# A minibinder against a bacterial DUF560 protein

The target was a bacterial DUF560 domain-containing protein, possibly a single domain of it, and the binder was a 74-residue minibinder.

Target sequence: MSRSRPGLSYVLPQFHNLILRGEYDFNRLTFDDRLGDEFFSNHELIFNAELPFRFSRAQQLSVGGDTNISVGADHQRPRRNDYEGYLGYSVNLTRAFTINAVGRVVARDYHQNGRTDVSEILSATATYRLTNWWSVSAISSFAHNDSNQDVFDYNVANVGGAIALSAKF

Starting binder sequence: HEKYLIIIIFFYFTVVRSNNGEPYYISIHIYIYESDDDDDDDDVSPIIFSLYEQLLDQQQEPVDEEVEEKLKRR

Co-folded model of the target and the binder:
């Protein structure tokens, strides 16, 4: 998968530090099992607005929403618009231990087949800074997807981790 | 100038429960990028969280496509 995502962001201090982001995303999925090139591509416009509320040095609450609008797709890839609202929370329990969590509600409108999905998503990470140049994280999420076409109803759970390393050169 | 190479490796287990079964997936993703002059905070936690959210969004599409293809062929 190839992706290019140029974008701009702007902070409005006069409106409680409102953050506005606009991005264009191009992604291409390429199949490797043929001599000729087969690919699906999608052109997306992404808009986001977010209000951060920092109420201590260690805690931040964020409320926001975004939309992702497919303005072009090729082959048989269906065009889809996504509309999301979310509530995020970040806390540093110690200088080395950070928890991030978000609750999201996403509406997905598929252009071609009359399908509409609504997902409720909860996710969290806990990150431990072991040294100044490596960290480990636990990651988890749960999503529930409701569709007006019952075949697309599902639940997804993810559990795992991450390792982050930095090196000077 | 000091330059930093940052490597983030995700590994997670996915369980999907749908009307067509309960498939399981193991996923590994590696992100490599360069940071210059410590312009950002030393804390990688927001980066890890942001990348994880991107991975979750990408996961939705393959699940939908697999279910739809099975229905069209049956």
């Amino acid at each position: 998968m190839s992706r290019s995502r140029p974008g701009l962001s702007y902070v409005l201090p006069q409106f409680h530090n409102l953050i506005l982001r606009g991005e264009y995303d191009f992604n291409r999925l390429t199949f490797d099992d043929r001599l000729g090139d087969e690919f699906f591509s999608n052109h997306e416009l992404i808009f986001n607005a977010e209000l951060p509320f920092r109420f201590s040095r260690a805690q931040q609450l964020s409320v926001g929403g975004d939309t992702n609008i497919s303005v072009g797709a090729d082959h048989q890839r269906p065009r889809r618009n996504d509309y999301e609202g979310y509530l995020g929370y970040s806390v540093n329990l110690t200088r080395a231990f950070t928890i991030n969590a978000v609750g999201r509600v996403v509406a997905r409108d598929y252009h071609q087949n009359g399908r509409t999905d609504v997902s409720e998503i909860l996710s969290a990470t806990a990150t431990y800074r072991l040294t100044n140049w490596w960290s480990v994280s636990a990651i988890s999420s749960f999503a529930h997807n409701d569709s007006n076409q019952d075949v697309f109803d599902y639940n997804v759970a993810n559990v795992g981790g991450a390792i982050a390393l930095s090196a000077k050169f | 100038h000091e330059k930093y190479l940052i490597i983030i490796i995700f590994f997670y287990f996915t369980v999907v429960r749908s009307n067509n079964g309960e498939p399981y997936y193991i996923s590994i993703h590696i992100y490599i990028y360069e940071s210059d002059d410590d312009d950002d905070d030393d804390d990688v936690s927001p980066i890890i969280f942001s990348l994880y959210e991107q991975l979750l969004d990408q996961q939705q599409e393959p699940v939908d496509e697999e279910v739809e293809e099975k229905l069209k062929r049956r």

The site consisted mostly of β-strands. The binder's first strand paired, backbone to backbone, with the target segment from Asn155 to Phe169. Its second helix lay across the sheet, passing from small and hydrophobic target residues such as Val102, Thr125 and Ile139 to a polar region containing Arg77, Arg104, Tyr110 and Arg115.

All structures and outcomes here were computed, and none was measured. Each round applied replacements to the best binder so far, called the incumbent, and was judged against it.

## Round 1

E53K, Q54R, D64E and E65K altered the second helix. Glu53, Asp64 and Glu65 had formed salt bridges with target Arg104, Arg115 and Arg77, respectively, while Gln54 had no steady partner.

Predicted binding was essentially unchanged, and the incumbent stayed. Lys53 sat near the like charge of target Arg104 but paired with Glu84, Arg54 grazed target Arg3, and Lys65 rested against target Phe31. Glu64 preserved aspartate's interactions. The new contacts may have offset the lost salt bridges.

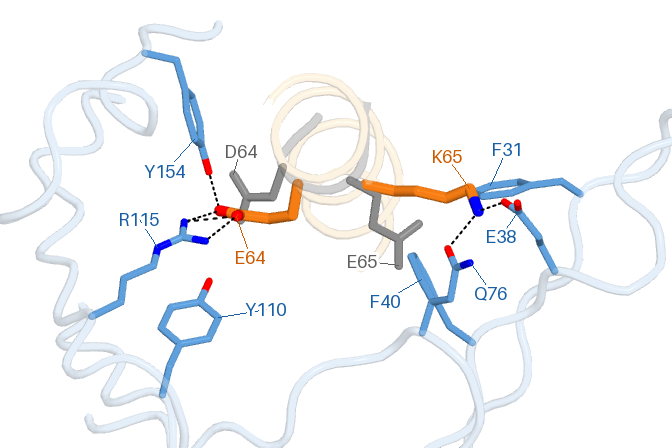
D64E and E65K near target Phe31, Tyr110 and Arg115, with old side chains gray, new ones orange and target residues blue. Each close-up shows one of several predicted models, with close polar atoms joined by dashes; a bond that most other predictions lack is treated as absent in the text.

## Round 2

This round combined Y12W, F13Y, R17Q and E65D. Tyr12 had touched target Ile139 and Asn158, Phe13 and Arg17 had made backbone hydrogen bonds to Val159 and Asn155, and Glu65 had paired with Arg77.

The variant was a poorer predicted binder. The backbone bonds survived, but Trp12 retained only target Asn158 and Asp65 had no steady partner. Since round 1 had tolerated losing the Glu65 salt bridge, tryptophan's bulk was a plausible, though unisolated, cause.

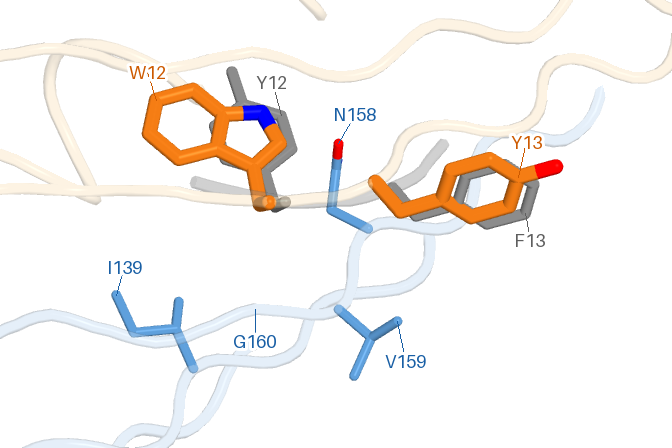
Y12W and F13Y beside target Ile139, Asn158 and Val159.

## Round 3

The replacements were L5A, S18D and E53L. Leu5 had bonded to the backbone of target Ala167 and leaned against Phe169. Ser18, in a loop, had brushed target Asp153 and Tyr154, and Glu53 had engaged Arg104 and Ser123.

Predicted binding was greatly reduced, and the binder could not be placed reliably. Any explanation was therefore tentative: alanine offered less hydrophobic surface, aspartate might have repelled target Asp153, and leucine could not satisfy glutamate's polar partners.

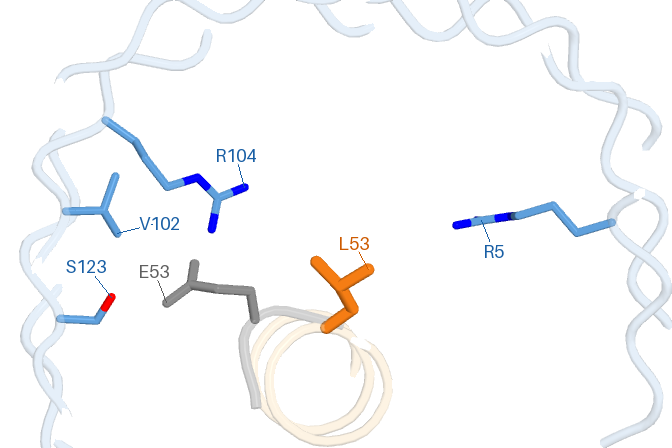
E53L, overlaid on the incumbent's pose, near target Arg104 and Ser123.

## Round 4

Y4W, I48T and D64L came next. Tyr4 had lain against target Lys168 and Ile48 against Ser137. Asp64 had bonded to target Tyr110 and Arg115, close to the like charge of Asp117.

The result was a much poorer predicted binder, with no dependable pose. Leucine could not make the polar bonds of Asp64, and threonine is less hydrophobic and less favorable to helices than isoleucine. Either could have mattered, as could the larger Trp4.

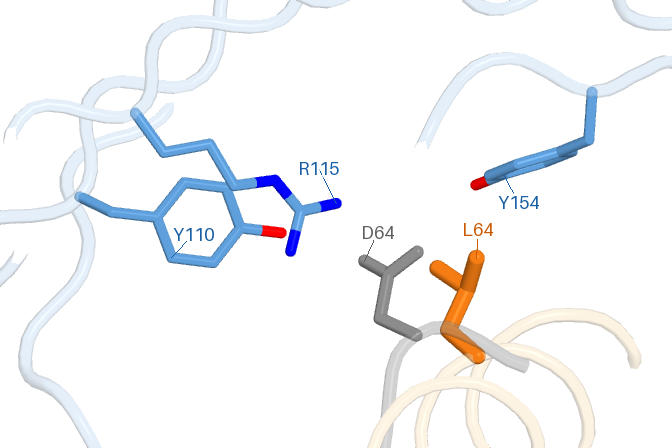
D64L, overlaid on the incumbent's pose, near target Tyr110, Arg115 and Tyr154.

## Round 5

L5H, F49G and L56M replaced hydrophobic residues in the strand and helix. Leu5 had touched target Phe169 and Leu56 had touched Ser141, while Phe49 had covered Asn100, Ala101, Val102 and Thr125.

Predicted binding was reduced. His5 kept leucine's contacts and Met56 shifted to target Asn158, but Gly49 only skimmed Thr125. Removing the ring seemed the likeliest cause, since glycine both uncovers that surface and tends to loosen a helix.

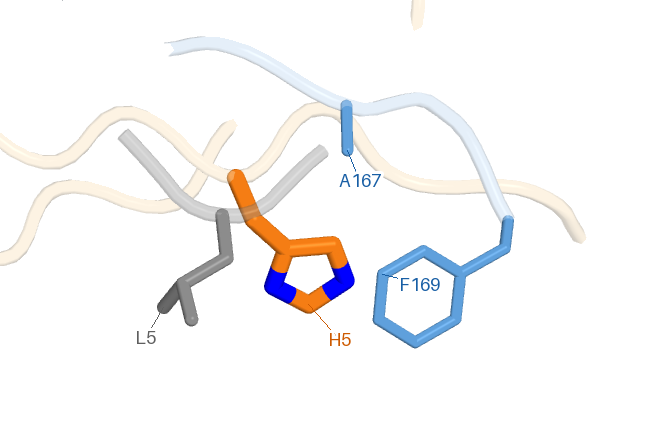
L5H beside target Ala167 and Phe169.

## Round 6

Here I8Y, F13V, F49L and D57R were combined. Ile8 had touched target Ala164, Phe13 had bonded to the Val159 backbone, Phe49 had covered the patch around Val102, and Asp57 had paired with Arg104.

Predicted binding was sharply reduced, and the binder's position became uncertain. Leucine may have been a poor substitute for the flat ring, and Arg57 may have repelled target Arg104, but the effects could not be separated.

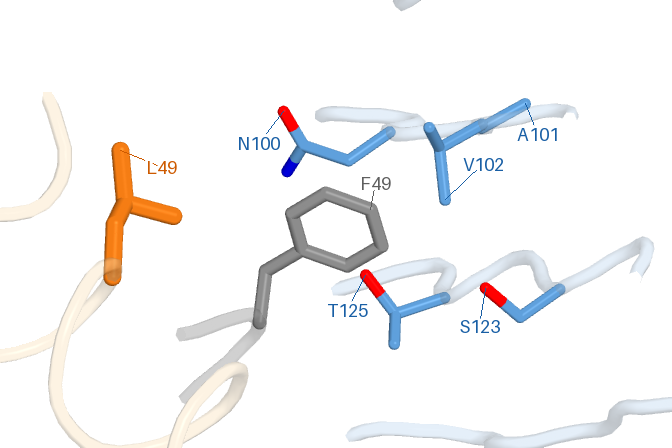
F49L, overlaid on the incumbent's pose, near target Asn100, Val102 and Thr125.

## Round 7

I48T, F49Y and Q58W all fell in the second helix. Ile48 had met target Ser137, Phe49 had lain over the Val102 patch, and Gln58 had grazed target Met1 and Arg3.

This was a far poorer predicted binder, again lacking a trustworthy pose. Tyrosine's hydroxyl might not have fitted the patch. However, I48T had also appeared in round 4, making it an equally reasonable suspect, and Q58W could not be excluded.

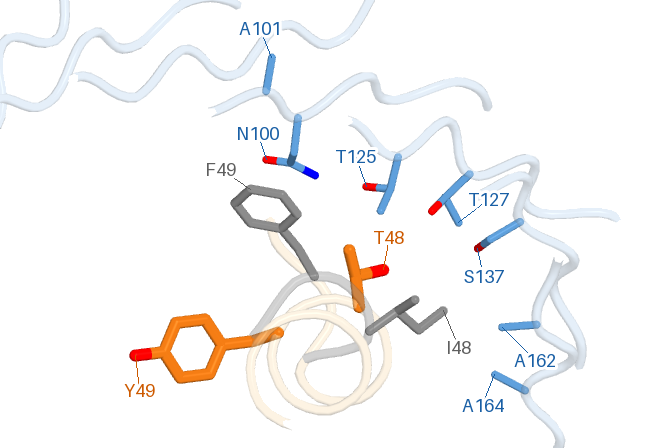
F49Y and I48T, overlaid on the incumbent's pose, near target Asn100, Thr125 and Ser137.

## Round 8

The binder received S18N, S45Y and E61Y. Ser18 had lightly touched target Asp153 and Tyr154. Ser45 had nestled against target Thr98 and Thr127 and bonded to Asn100, and Glu61 had paired with Arg77 and Arg80.

Predicted binding was reduced. Asn18 met target Tyr154, Tyr45 met Thr127 and Arg129, and Tyr61 met Arg80 and Arg108. Contacts along the binder's strand also shifted, suggesting that a large ring in serine's place had disturbed the overall fit.

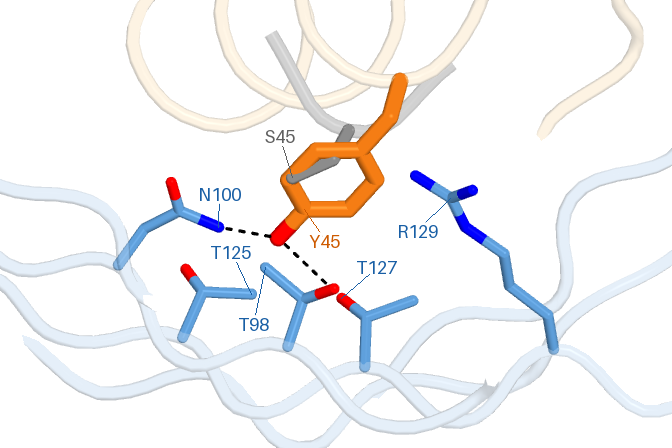
S45Y near target Thr98, Asn100, Thr127 and Arg129, with the incumbent overlaid on the new pose.

## Round 9

Q60M was tested alone. Gln60 had rested against target Arg108 and Tyr154 and hydrogen-bonded to the latter.

The replacement left predicted binding about the same, and it was not kept. Met60 touched target Ile121, Ala143 and Tyr154, while binder Asp64 lost its bond to Tyr110. Hydrophobic contact apparently made up for the lost hydrogen bonding.

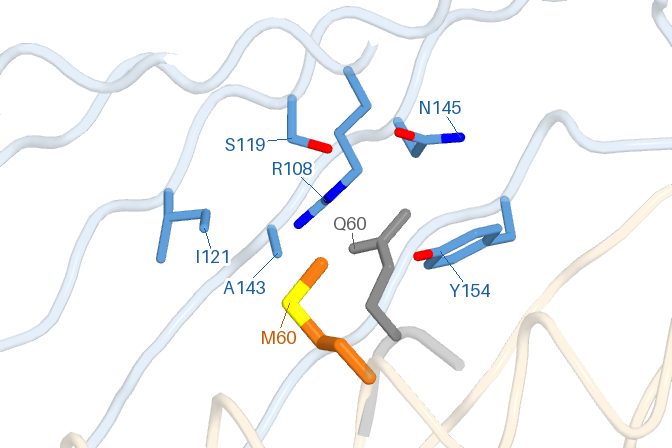
Q60M among target Arg108, Ile121, Ala143 and Tyr154.

## Round 10

This round introduced K3I, V44Q, D64S and E65G. Binder Lys3 had contacted target Phe169 and Val44 had touched Ala164. Asp64 had bonded to target Tyr110 and Arg115, and Glu65 to Arg77.

A poorer predicted binder resulted. Ile3 kept only its backbone bond, and Gln44 gained hydrogen bonds to target Ser135 and Ser166. Ser64 scarcely reached aspartate's partners, and Gly65 had no steady contact. Losing the acid at 64, with a helix-weakening glycine beside it, may have outweighed the gains.

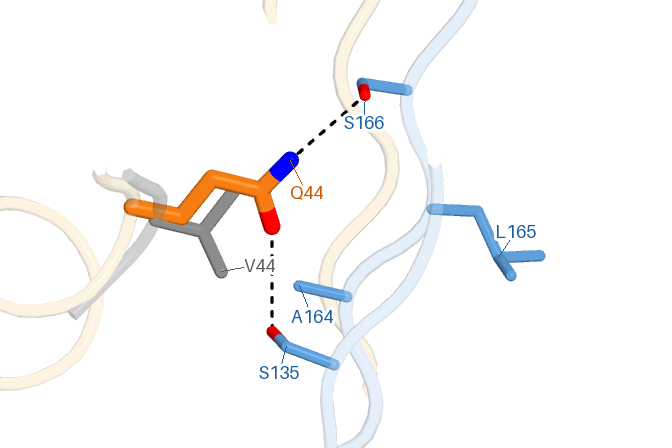
V44Q near target Ser135, Ala164 and Ser166.

## Round 11

S18V, Q59T and V67M were made together. Ser18 had brushed target Asp153 and Tyr154, Gln59 had hydrogen-bonded to Asn158, and Val67 had touched Val151 and Phe152.

Predicted binding was reduced. Val18 still grazed target Tyr154, Met67 exchanged Val151 for Tyr154, and Thr59 only skimmed Val156. Threonine was probably too short to reach target Asn158, although bonds from binder Asn19, Tyr52 and Asp64 also disappeared, leaving the cause open.

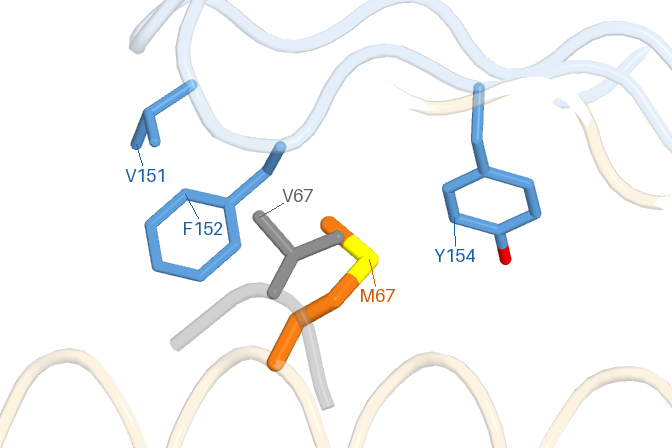
V67M beside target Val151, Phe152 and Tyr154.

## Round 12

The replacements were F11M, D42Y and E61K. Phe11 had lain along target Gly161 to Ile163, Asp42 had grazed Arg129, and Glu61 had paired with Arg77 and Arg80.

Predicted binding was effectively unchanged, so the starting design remained the incumbent. Met11 kept only the backbone bond, and Tyr42 stayed marginal. Lys61 paired with target Glu44, near the like charge of target Arg3, while binder Asp57 and Asp64 lost their salt bridges. The contacts did not explain why so many losses were tolerated.

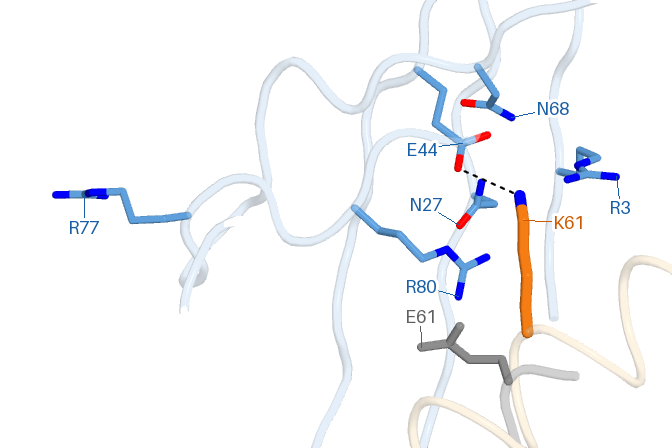
E61K among target Arg3, Glu44, Arg77 and Arg80.

## Round 13

Y52F removed a single hydroxyl from the second helix. Tyr52 had covered target Ile139, Ser140 and Ser141 and hydrogen-bonded to Ser141.

Predicted binding was improved, and this variant became the incumbent. Phe52 covered the same residues without the hydrogen bond, and binder Phe10 gained contact with target Ile139. The hydroxyl may have cost more to bury than its bond repaid, or prevented closer packing around Ile139.

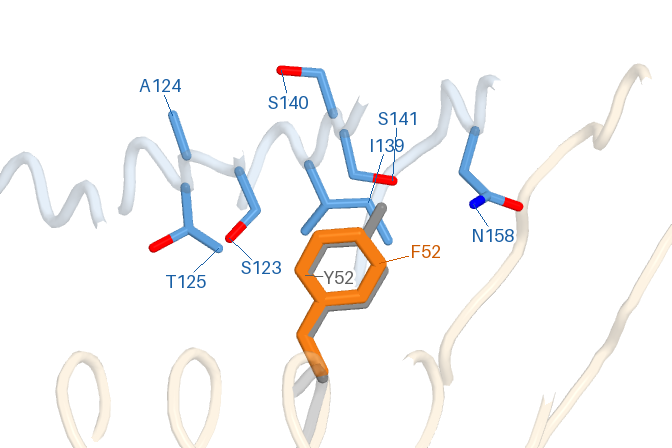
Y52F over target Ile139, Ser140 and Ser141.

## Round 14

L56V shortened a side chain one helical turn beyond Phe52. Leu56 had rested against target Ser141.

The variant was neither a better nor a poorer predicted binder, and leucine stayed. Val56 made only glancing contacts with target Arg104, Ile121, Ser123 and Ser141, suggesting that close packing here contributed little.

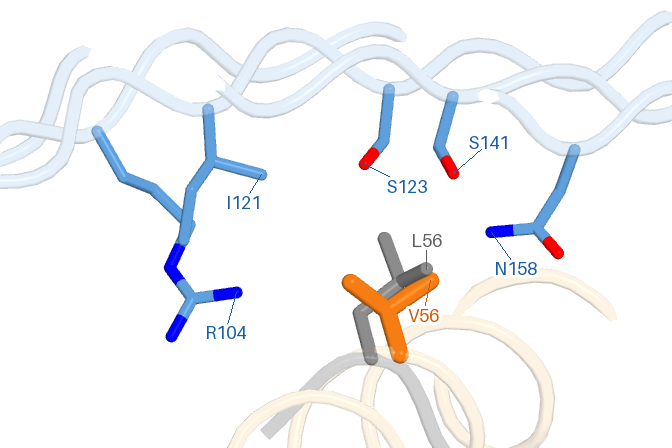
L56V near target Arg104, Ile121, Ser123 and Ser141.

## Round 15

F13Y added a hydroxyl in the first strand, where Phe13 had bonded to target Val159 through its backbone.

Predicted binding was unchanged, and the incumbent was retained. Tyr13 made the same bond, as expected of an interaction that does not use the side chain. This also made F13Y an unlikely cause of the loss in round 2.

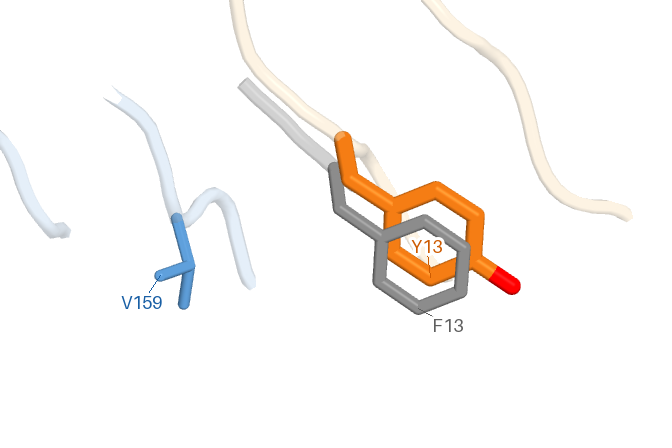
F13Y beside target Val159.

## Round 16

This round combined Y12V, D41V and E53Q. Tyr12 had touched target Ile139 and Asn158. Asp41, in the first helix, had no steady partner, and Glu53 had engaged target Arg104 and Ser123.

The variant was a better predicted binder and became the incumbent. Val12 kept target Asn158, Val41 gained Ser166, and Gln53 hydrogen-bonded to both of glutamate's partners. Binder Phe52 also reached target Thr125, and the Asp42 backbone bonded to Arg129.

No replacement could be credited alone. Still, both Val12 and the earlier Trp12 had lost target Ile139, with opposite outcomes, so a compact, strand-favoring residue may have mattered more than that contact.

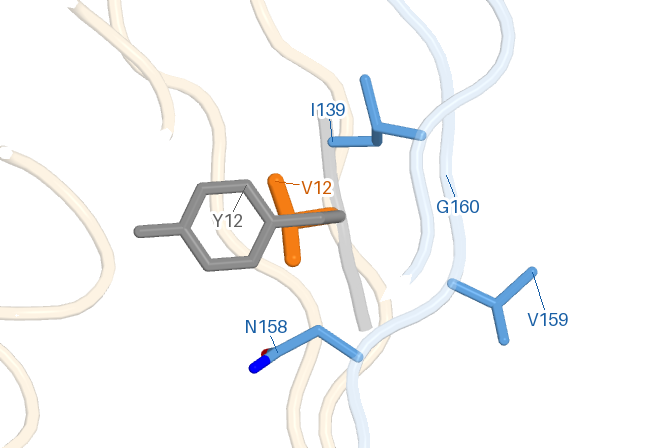
Y12V near target Ile139, Asn158 and Val159.

## Round 17

T14S, R17E, L56V and E66M followed. Thr14 had touched and hydrogen-bonded to target Asn158, Arg17 had bonded to the Asn155 backbone, and Leu56 had met Ser141. Glu66 had no steady partner.

Predicted binding was about the same, and none was carried forward. Ser14 and Glu17 preserved the hydrogen bonds, Val56 again made only light contacts, and Met66 found no partner. The replacements apparently spared the interactions that mattered.

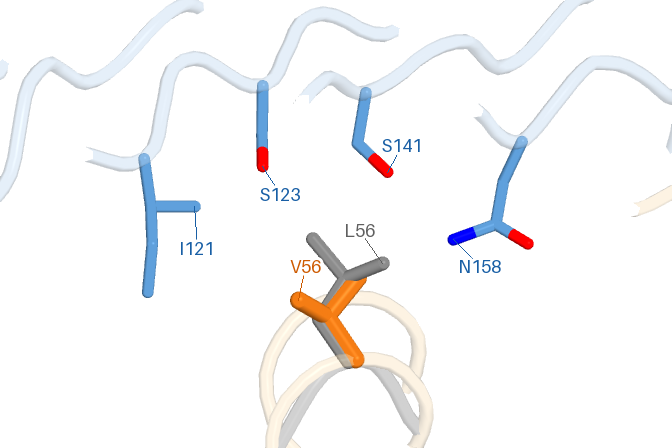
L56V near target Ile121, Ser123, Ser141 and Asn158.

## Round 18

The replacements were R17E, S18T, V44P and L71A. Arg17 had bonded to the backbone of target Asn155, Ser18 had grazed Asp153 and Tyr154, and Val44 had touched Ala164. Leu71 had no steady contact in the incumbent.

Predicted binding was improved, and all four were kept. Glu17 added a further hydrogen bond to target Asn155, while Thr18 remained peripheral. Pro44 touched target Arg129 as well as Ala164, and Ala71 reached Val151. Binder Asp64 and Val67 gained contacts with target Tyr154, although Ile48 lost Ser137.

Proline may have steadied the start of the helix, and alanine may have let its far end settle closer. Neither was isolated, and R17E had brought no gain in its previous combination.

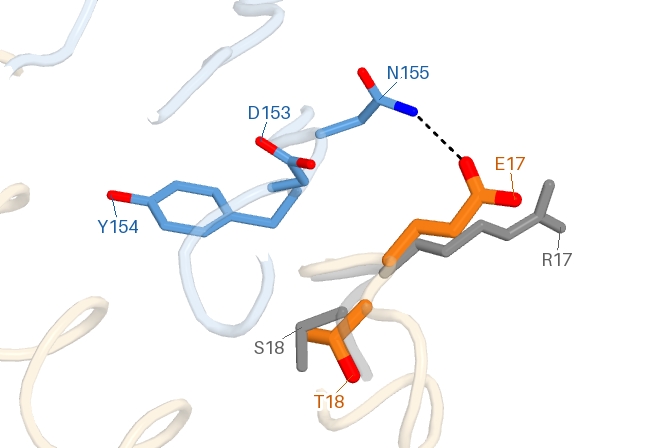
R17E and S18T beside target Asp153, Tyr154 and Asn155.

## The final design

The best design came from round 18 and carried Y12V, R17E, S18T, D41V, V44P, Y52F, E53Q and L71A. It was a far better predicted binder than the starting design, with a confidently modelled interface.

Final binder sequence: HEKYLIIIIFFVFTVVETNNGEPYYISIHIYIYESDDDDDVDDPSPIIFSLFQQLLDQQQEPVDEEVEEKAKRR

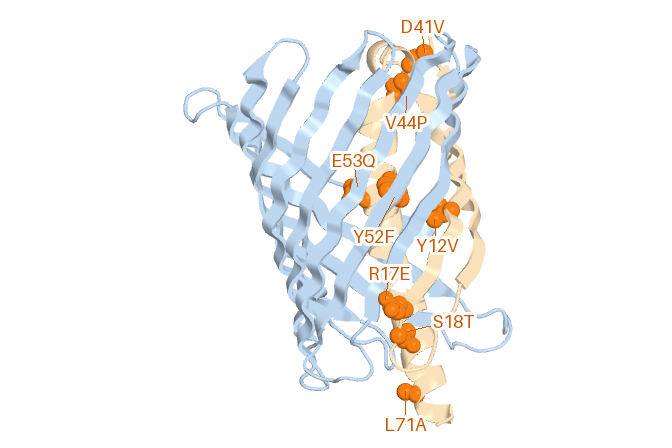
The final complex, with the target pale blue, the binder pale orange and side chains that differ from the start as orange spheres.

## What the target wants from a binder

The predictions favored a strand paired with target Asn155 to Phe169, together with a helix lying across the sheet. In the strand, the backbone bonds tolerated several side-chain replacements, and valine at binder position 12 fared better than tryptophan, though neither was tested alone.

In the helix, the predictions favored phenylalanine at binder position 49, over target Val102 and Thr125, and at 52, over Ile139 to Ser141. Only the preference at 52 was isolated. The best design also had a small residue at 45, isoleucine at 48, glutamines at 53 and 59 to reach target Arg104 and Asn158, and an acid at 64 facing Tyr110 and Arg115. Binder positions 56 and 60 each accepted an alternative, and individual salt bridges were often expendable.

Predicted binding was reduced in every combination that replaced Phe49, put threonine at 48 or tyrosine at 45, or removed the acid at 64. Those changes are the first to avoid, bearing in mind that each was tested only alongside others.